Interviewer: What surface of the target does the binder cover?

Designer: It covers a patch of strands and neighbouring loops on the head-to-tail stopper from Korravirus. The minibinder has 69 residues and meets this patch with two helices. Nothing here has been assayed: the structures and all effects on binding are a model's predictions.

Interviewer: The target's sequence is: MLPISFARQTLVRLRPTVIDDHGNKTFDYSNPSKADLKGCIVQPLASSEVSTNRDATFTQYQVQAPTSHEIRDSDHLLYAGKEYQVNGEVQIQPSPSGTMDHLTFVINRWEG

The starting binder is: PDFSGVSKRKRRKPRRQLLRQLKEFFRTLVKANGKKISKKQSRRDFRLFKQQGAPQFNRNLRMNLAKAQ

In silico complex, binder last:
């Protein structure tokens, strides 16, 4: 079941605590800080045949967000009651006048 | 309910819904980027966004709107 509108979506950014263990950084998601990321477009990403692994079900969304949001590759995103991780990097998409600058990134969730 | 009439599908053509979604996001970006521009400049920037700024975004949105039925 796909949503009828993809615009004006809100994701909740779940920012982990950084644990520095002898110079090694790890991320603790047990009590993340939260921020609302309003005004996003959240679209199901059209999966390739590669995502048809029989032992894993991946749900992926492509997100476009206003540049006013700060999003790190280590953040998780809460969307529609489920928690997703950022897949790859958060990219800045510039525009000729700057008016249409926005962020783009992919989030995914493994269910298996 | 979405299944109450056949003419509803003509009114929800994927192209028109795509343009509405893009316009909503455009307004959000104008505010977020702190731009105070004339309506004329705003229309020009939106036209460029539709044509060149996010081809993958436009393609995915069109596909997803078509599936929303």
């Amino acid at each position: 079941m796909l949503p009828i509108s993809f615009a004006r979506q809100t994701l909740v950014r779940l920012r982990p605590t950084v644990i520095d263990d002898h110079g090694n950084k790890t991320f603790d998601y047990s009590n993340p800080s939260k921020a609302d990321l309003k005004g996003c477009i959240v679209q199901p990403l059209a999966s390739s045949e590669v995502s048809t692994n029989r032992d894993a079900t991946f749900t992926q969304y492509q997100v476009q967000a206003p540049t006013s949001h700060e999003i790190r590759d280590s953040d998780h995103l809460l969307y529609a009651g489920k928690e997703y991780q950022v897949n790859g990097e958060v990219q800045i998409q510039p525009s000729p006048s700057g008016t249409m600058d926005h962020l783009t990134f992919v989030i995914n969730r493994w269910e298996g | 309910p979405d299944f109450s009439g056949v003419s509803k599908r003509k009114r929800r053509k994927p192209r028109r819904q795509l343009l509405r979604q893009l316009k909503e996001f455009f307004r959000t970006l104008v505010k977020a980027n702190g731009k105070k521009i004339s309506k004329k400049q705003s229309r020009r920037d939106f036209r460029l966004f539709k044509q060149q700024g996010a081809p993958q975004f436009n393609r995915n949105l069109r596909m997803n709107l078509a599936k929303a039925q």

What does Asp45→Tyr do, in the binder's second helix?

Designer: The mutant ranks lower than the start. Asp45 hydrogen-bonds to target Ser97 and Thr99, and with tyrosine there is no reliable placement for the binder. A small carboxylate probably suits those loop hydroxyls better than a bulky ring.

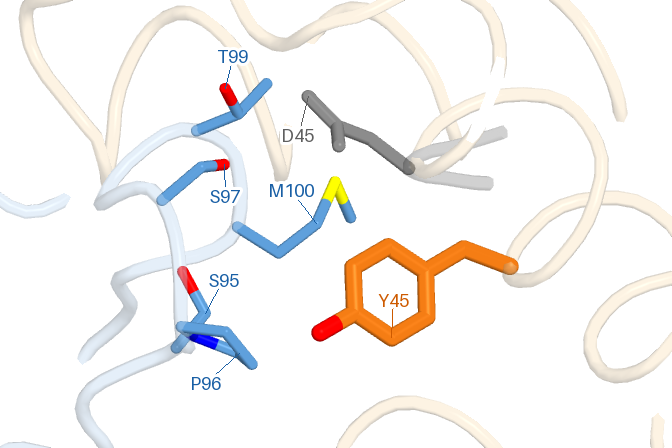
Asp45→Tyr is overlaid on the earlier pose, with the old side chain gray, the new one orange and target residues, including Ser97 and Thr99, blue. Only one of the repeated predictions is pictured each time, with dashes for its possible hydrogen bonds; a bond that most other predictions lack is treated as absent in the text.

Interviewer: And Ala32→Ser, in the first helix?

Designer: It comes out behind in the prediction. Ala32 only grazes target Pro66, Thr67 and Ser68, yet the mutant's docking is uncertain. Such light contacts don't explain the result.

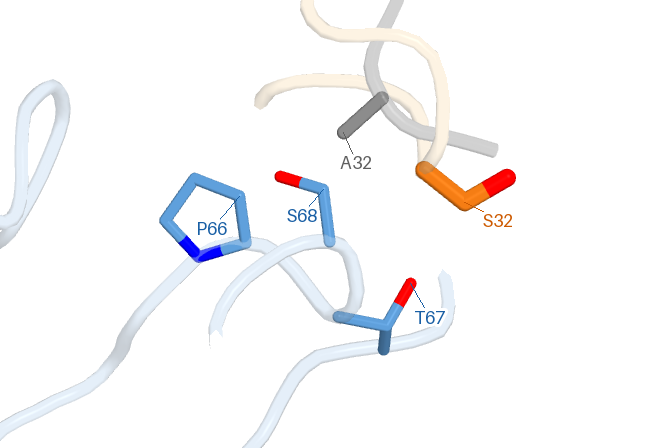
Ala32→Ser is shown beside target Pro66, Thr67 and Ser68.

Interviewer: What about Phe25→Glu, on the same helix?

Designer: That is a poorer predicted binder. Phe25 lies against target Ile41, Gln64 and His102 on the strands, and the glutamate version finds no convincing fit. Burying a charge in place of a hydrophobic ring is likely costly.

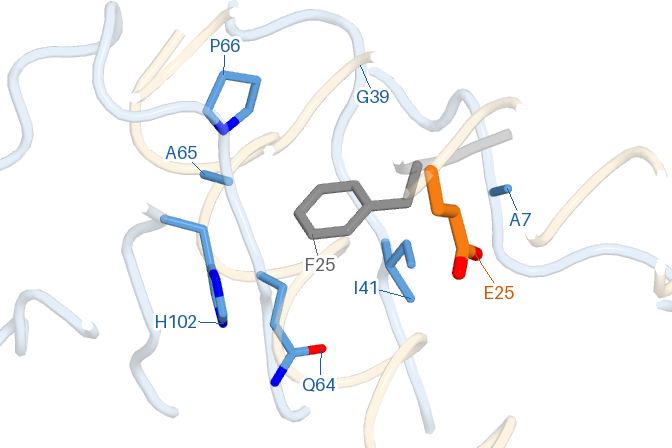
Phe25→Glu is overlaid on the earlier pose near target Ile41, Gln64 and His102.

Interviewer: How does Pro14→Ile + Gln56→Asn fare, with one mutation in each helix?

Designer: It ranks far higher and becomes the incumbent, the design that later mutants build on. Pro14 has no consistent contact, whereas Ile14 rests on target Leu2. Position 56 goes from brushing target Gln62 to brushing target Phe6. The binder shifts, bringing Gln17 onto target Leu2 and Leu18 onto target Leu2 and Phe6. Meanwhile Phe25, Asp45 and Phe57 lose contact with target His102, Ser97 and Gln64, respectively. Replacing proline may steady the helix while adding hydrophobic contact, but neither mutation is tested alone.

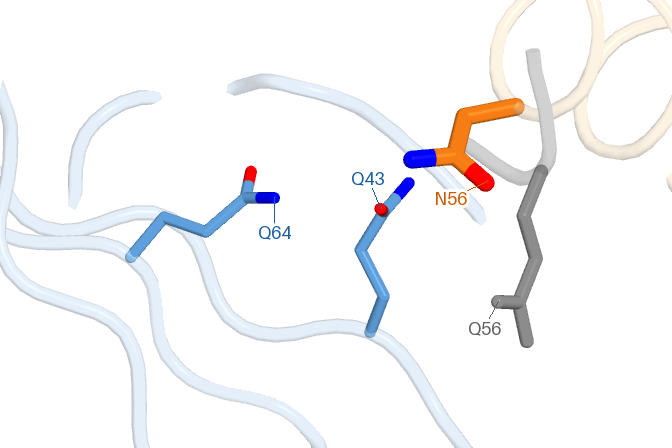
Gln56→Asn appears near target Gln43 and Gln64, with the old binder overlaid on the new pose.

Interviewer: With that pair kept, what does Leu22→Met do in the first helix?

Designer: It is predicted to weaken binding greatly. Both side chains touch target Phe6, but the binder's Leu29 loses target Pro66. Branched leucine may seat the helix better than flexible methionine, though the contacts hardly account for so large a drop.

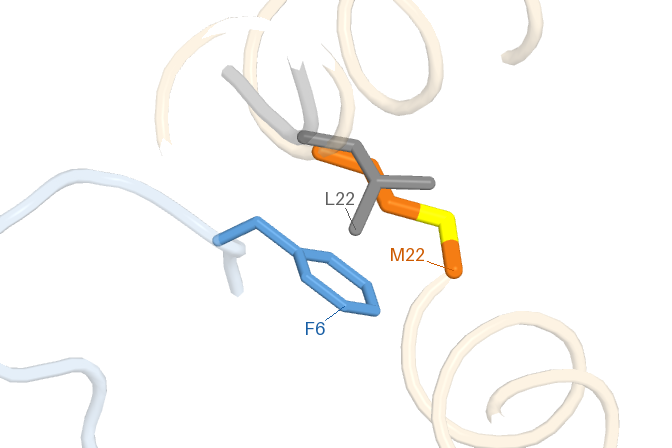
Leu22→Met is shown with target Phe6.

Interviewer: And Leu29→Gly + Asn64→Ile?

Designer: The mutant is far inferior by the score and has no dependable pose. In the incumbent's first helix, Leu29 nestles among target Pro66, Met100 and His102. In its second, Asn64 touches target Leu2 and Ile4 and hydrogen-bonds to the latter's backbone. Glycine removes a hydrophobic side chain, and isoleucine's side chain cannot hydrogen-bond, so either could be responsible.

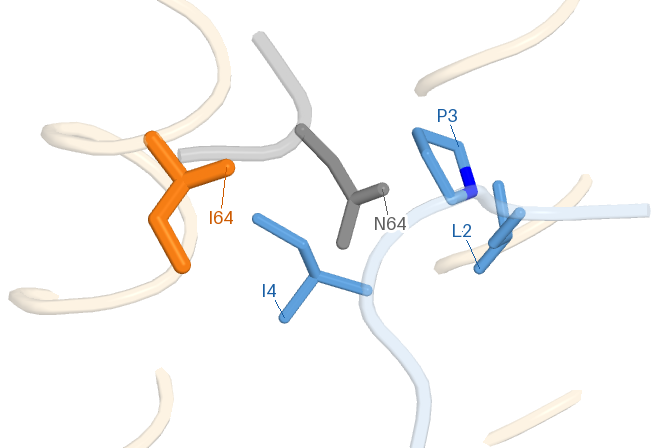
Asn64→Ile is overlaid on the earlier pose beside target Leu2, Pro3 and Ile4.

Interviewer: What happens with Leu18→Phe, in the first helix?

Designer: It ranks far lower. Leucine sits against target Leu2 and Phe6, while phenylalanine merely skims target Ile4 and Phe6. Ile14 and Gln17 also come off target Leu2, and Asn60 loses its hydrogen bond to target Gln43. The ring seems too bulky to fit.

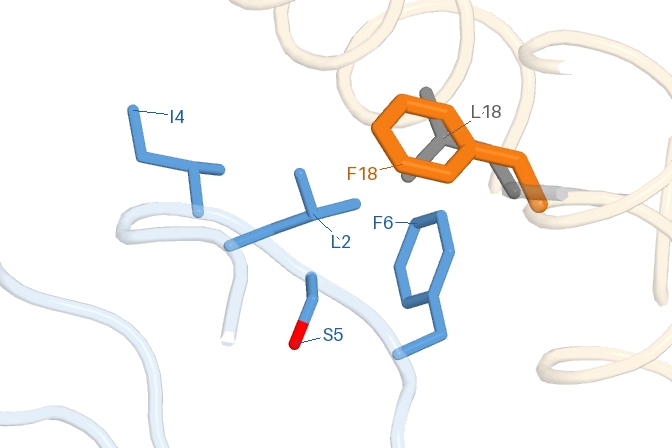
Leu18→Phe is shown with target Leu2, Ile4, Ser5 and Phe6.

Interviewer: How about Gln52→Phe + Phe57→Asn, both in the second helix?

Designer: The pair comes out behind in the prediction. Position 52 makes no lasting contact either way. Phe57 only brushes target Phe6, while Asn57 hydrogen-bonds to target Gln62 and Thr104 and makes a backbone hydrogen bond with target Gln64. The binder shifts: Leu61 gains target Phe6, but Gln17 loses target Leu2, and Asn60 loses target Phe6 and Gln43. The new bonds may not repay those losses, though the two mutations' effects can't be separated.

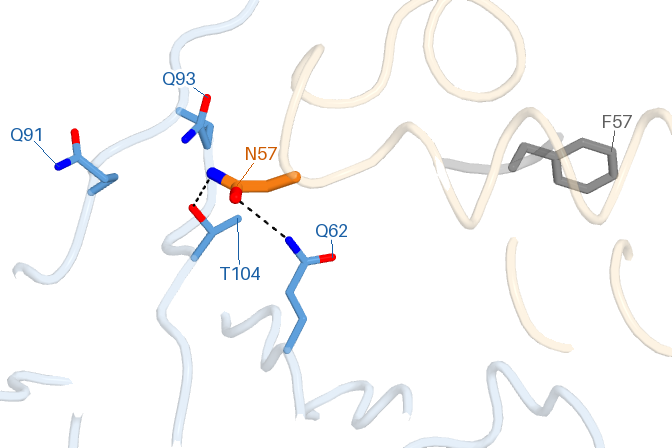
Phe57→Asn appears near target Gln62 and Thr104, with the old binder overlaid on the new pose.

Interviewer: Back in the first helix, what of Gln21→Leu?

Designer: It is a much poorer predicted binder. Gln21 touches target Phe6 and Ala7 and hydrogen-bonds to the former's backbone. Leucine still touches target Phe6 but cannot make that bond. The binder moves, gaining contacts with target Gly39, Ser97 and His102, while Ile14, Gln17 and Leu18 all leave target Leu2. Glutamine's amide probably holds this loop in register.

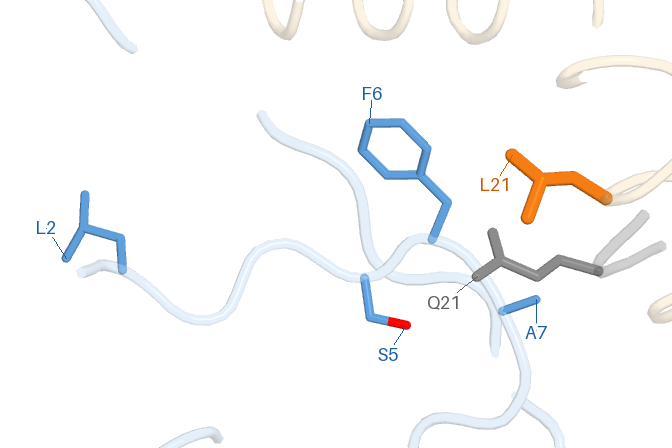
Gln21→Leu is shown with target Leu2, Ser5, Phe6 and Ala7.

Interviewer: And Leu29→His + Met63→Leu?

Designer: That falls far behind in the prediction, with no trustworthy placement. A polar ring replaces the leucine beside target Pro66 and Met100, and the second helix loses the methionine that rests on target Ile4. This mutant alone can't show which matters.

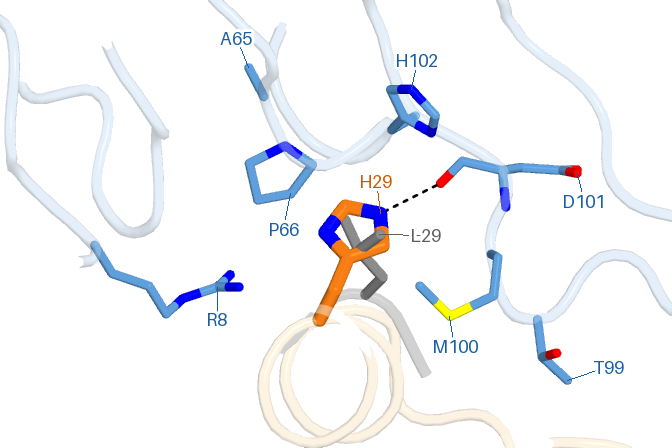
Leu29→His is shown among target Pro66, Met100 and His102.

Interviewer: What does Met63→Leu do by itself?

Designer: It ranks about level, so the incumbent keeps Met63. Leucine also rests on target Ile4, although Ile14 loses target Leu2 and Asn64 no longer presses against target Ile4. Either hydrophobic side chain seems adequate, which points to His29 as the problem in the previous pair.

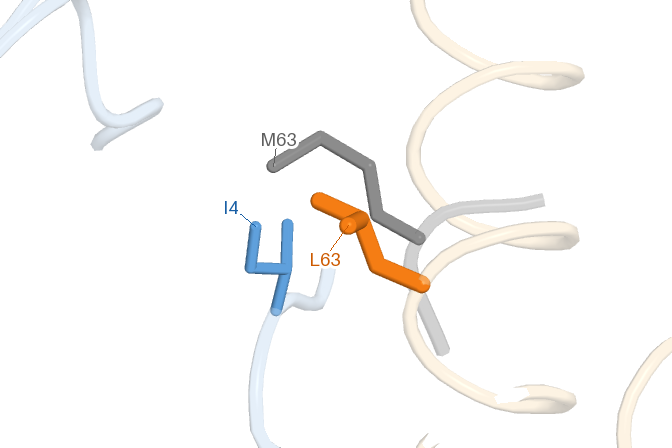
Met63→Leu is shown beside target Ile4.

Interviewer: How does Leu29→Phe compare?

Designer: It is far inferior by the score. The ring keeps target Pro66 and His102 and reaches target Gln64 and Ala65, but gives up target Met100. Elsewhere, Asp45 regains its bond to target Ser97, and Asn64 loses its packing against target Ile4. The site appears to need leucine's size and shape as well as its hydrophobicity.

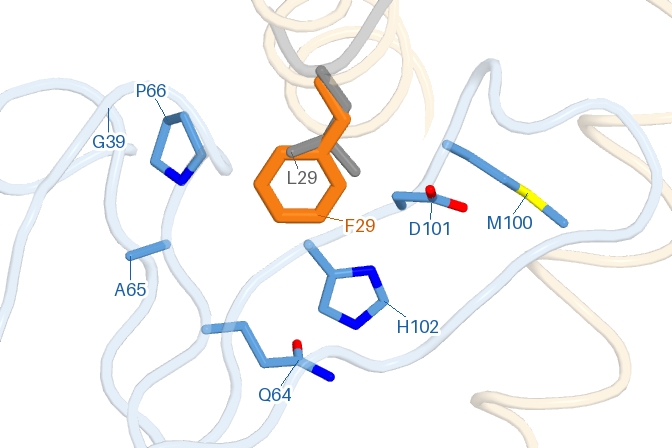
Leu29→Phe is shown with target Gln64, Ala65, Pro66, Met100 and His102.

Interviewer: What about Leu18→Tyr + Gln52→Gly?

Designer: Predicted binding weakens sharply, and no clear pose emerges. Tyrosine may crowd the place where Leu18 meets target Leu2 and Phe6, consistent with the phenylalanine result. Gln52 has no stable contact, but glycine could loosen its helix, so the cause remains open.

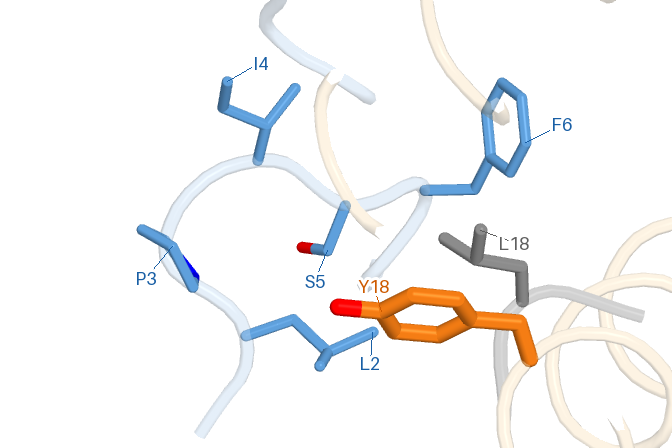
Leu18→Tyr is overlaid on the earlier pose near target Leu2, Ile4 and Phe6.

Interviewer: And Leu29→Tyr + Asn56→Glu?

Designer: The mutant ranks far lower and cannot be placed with confidence. Another ring replaces the leucine among target Pro66, Met100 and His102, plausibly with a similar mismatch in shape. Asn56 only grazes target Phe6, but adding a charge there may contribute.

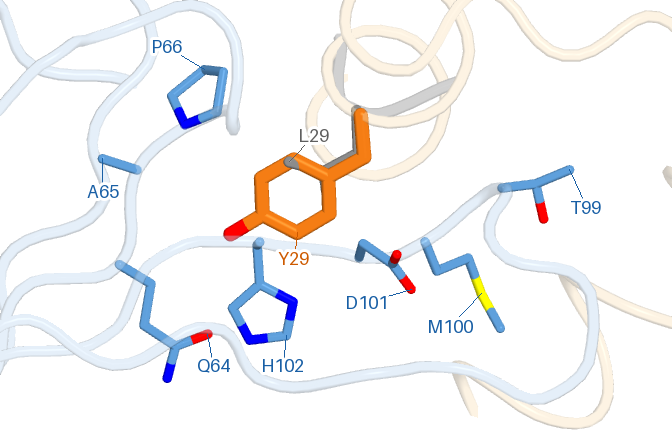
Leu29→Tyr is shown among target Pro66, Met100 and His102.

Interviewer: What does Gly53→Phe do, in the second helix?

Designer: It comes out ahead in the prediction and becomes the incumbent. Glycine has no regular contact, while phenylalanine reaches target Gln64 and His102 on the strands. Leu18 gains target Ser5 and Asn56 settles against target Phe6, although Asn64 loses its packing against target Ile4. The ring probably fills unused space, and replacing glycine may also firm up the helix.

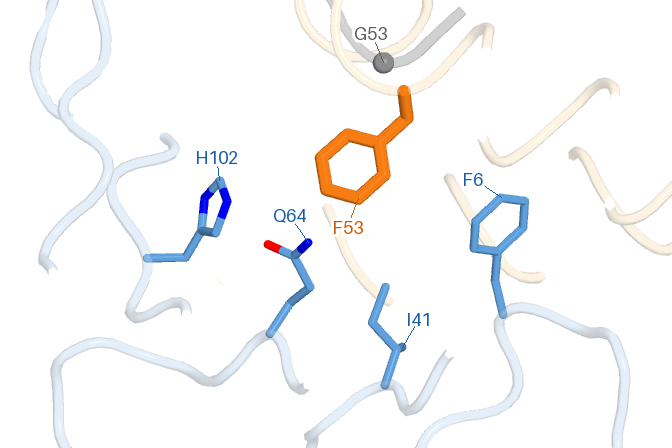
Gly53→Phe is shown with target Phe6, Ile41, Gln64 and His102.

Interviewer: On that background, how does Gln21→Val fare?

Designer: It is a far poorer predicted binder. Valine still touches target Phe6 and Ala7, but the hydrogen bond to the target's backbone disappears. Asn56 trades target Phe6 for target Gln43, Leu18 leaves target Ser5, and Thr28 loses its bond to target Arg8 as Glu24 moves against it. As with leucine, hydrophobic contact seems no substitute for the amide.

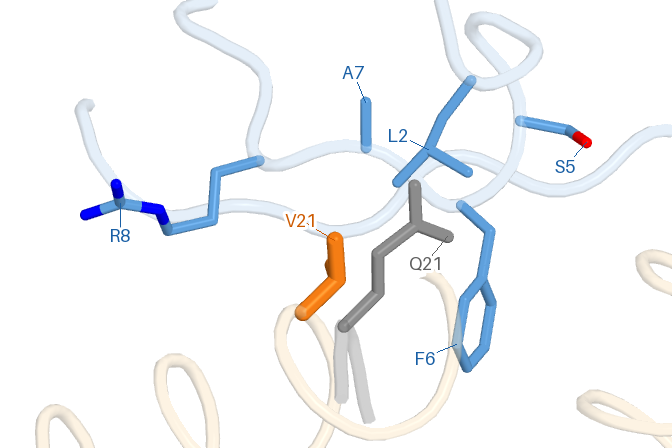
Gln21→Val is shown with target Ser5, Phe6, Ala7 and Arg8.

Interviewer: Which design ranks highest overall?

Designer: The one carrying Pro14→Ile + Gly53→Phe + Gln56→Asn. It ranks far above the start, and its interface is predicted with confidence.

Its sequence is: PDFSGVSKRKRRKIRRQLLRQLKEFFRTLVKANGKKISKKQSRRDFRLFKQQFAPNFNRNLRMNLAKAQ

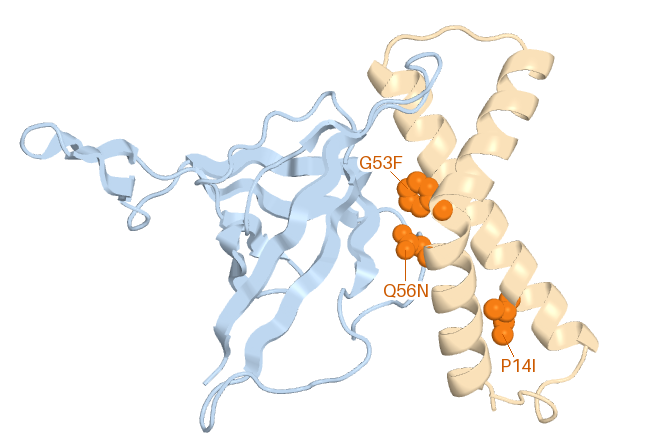
The whole final complex shows the target in pale blue and the binder in pale orange, with side chains that differ from the start as orange spheres.

Interviewer: So what does this target want from a binder?

Designer: The predictions favor closely fitted hydrophobic side chains with polar anchors beside them. Along the target's N-terminal loop, that means leucines at binder positions 18 and 22, and Gln21 bonding to the backbone of target Phe6. Ile14 and Asn56 are favored as a pair, and position 63 accepts methionine or leucine.

Over the strands, they favor the binder's Phe25 and Phe53, with Leu29 tucked among target Pro66, Met100 and His102. The loop around target Thr99 takes hydrogen bonds from the binder's Asp45 and Asn33, though the latter is never varied.

They disfavor rings at binder positions 18, 29 and 45, glutamate at 25, methionine at 22, serine at 32, and hydrophobic replacements for Gln21.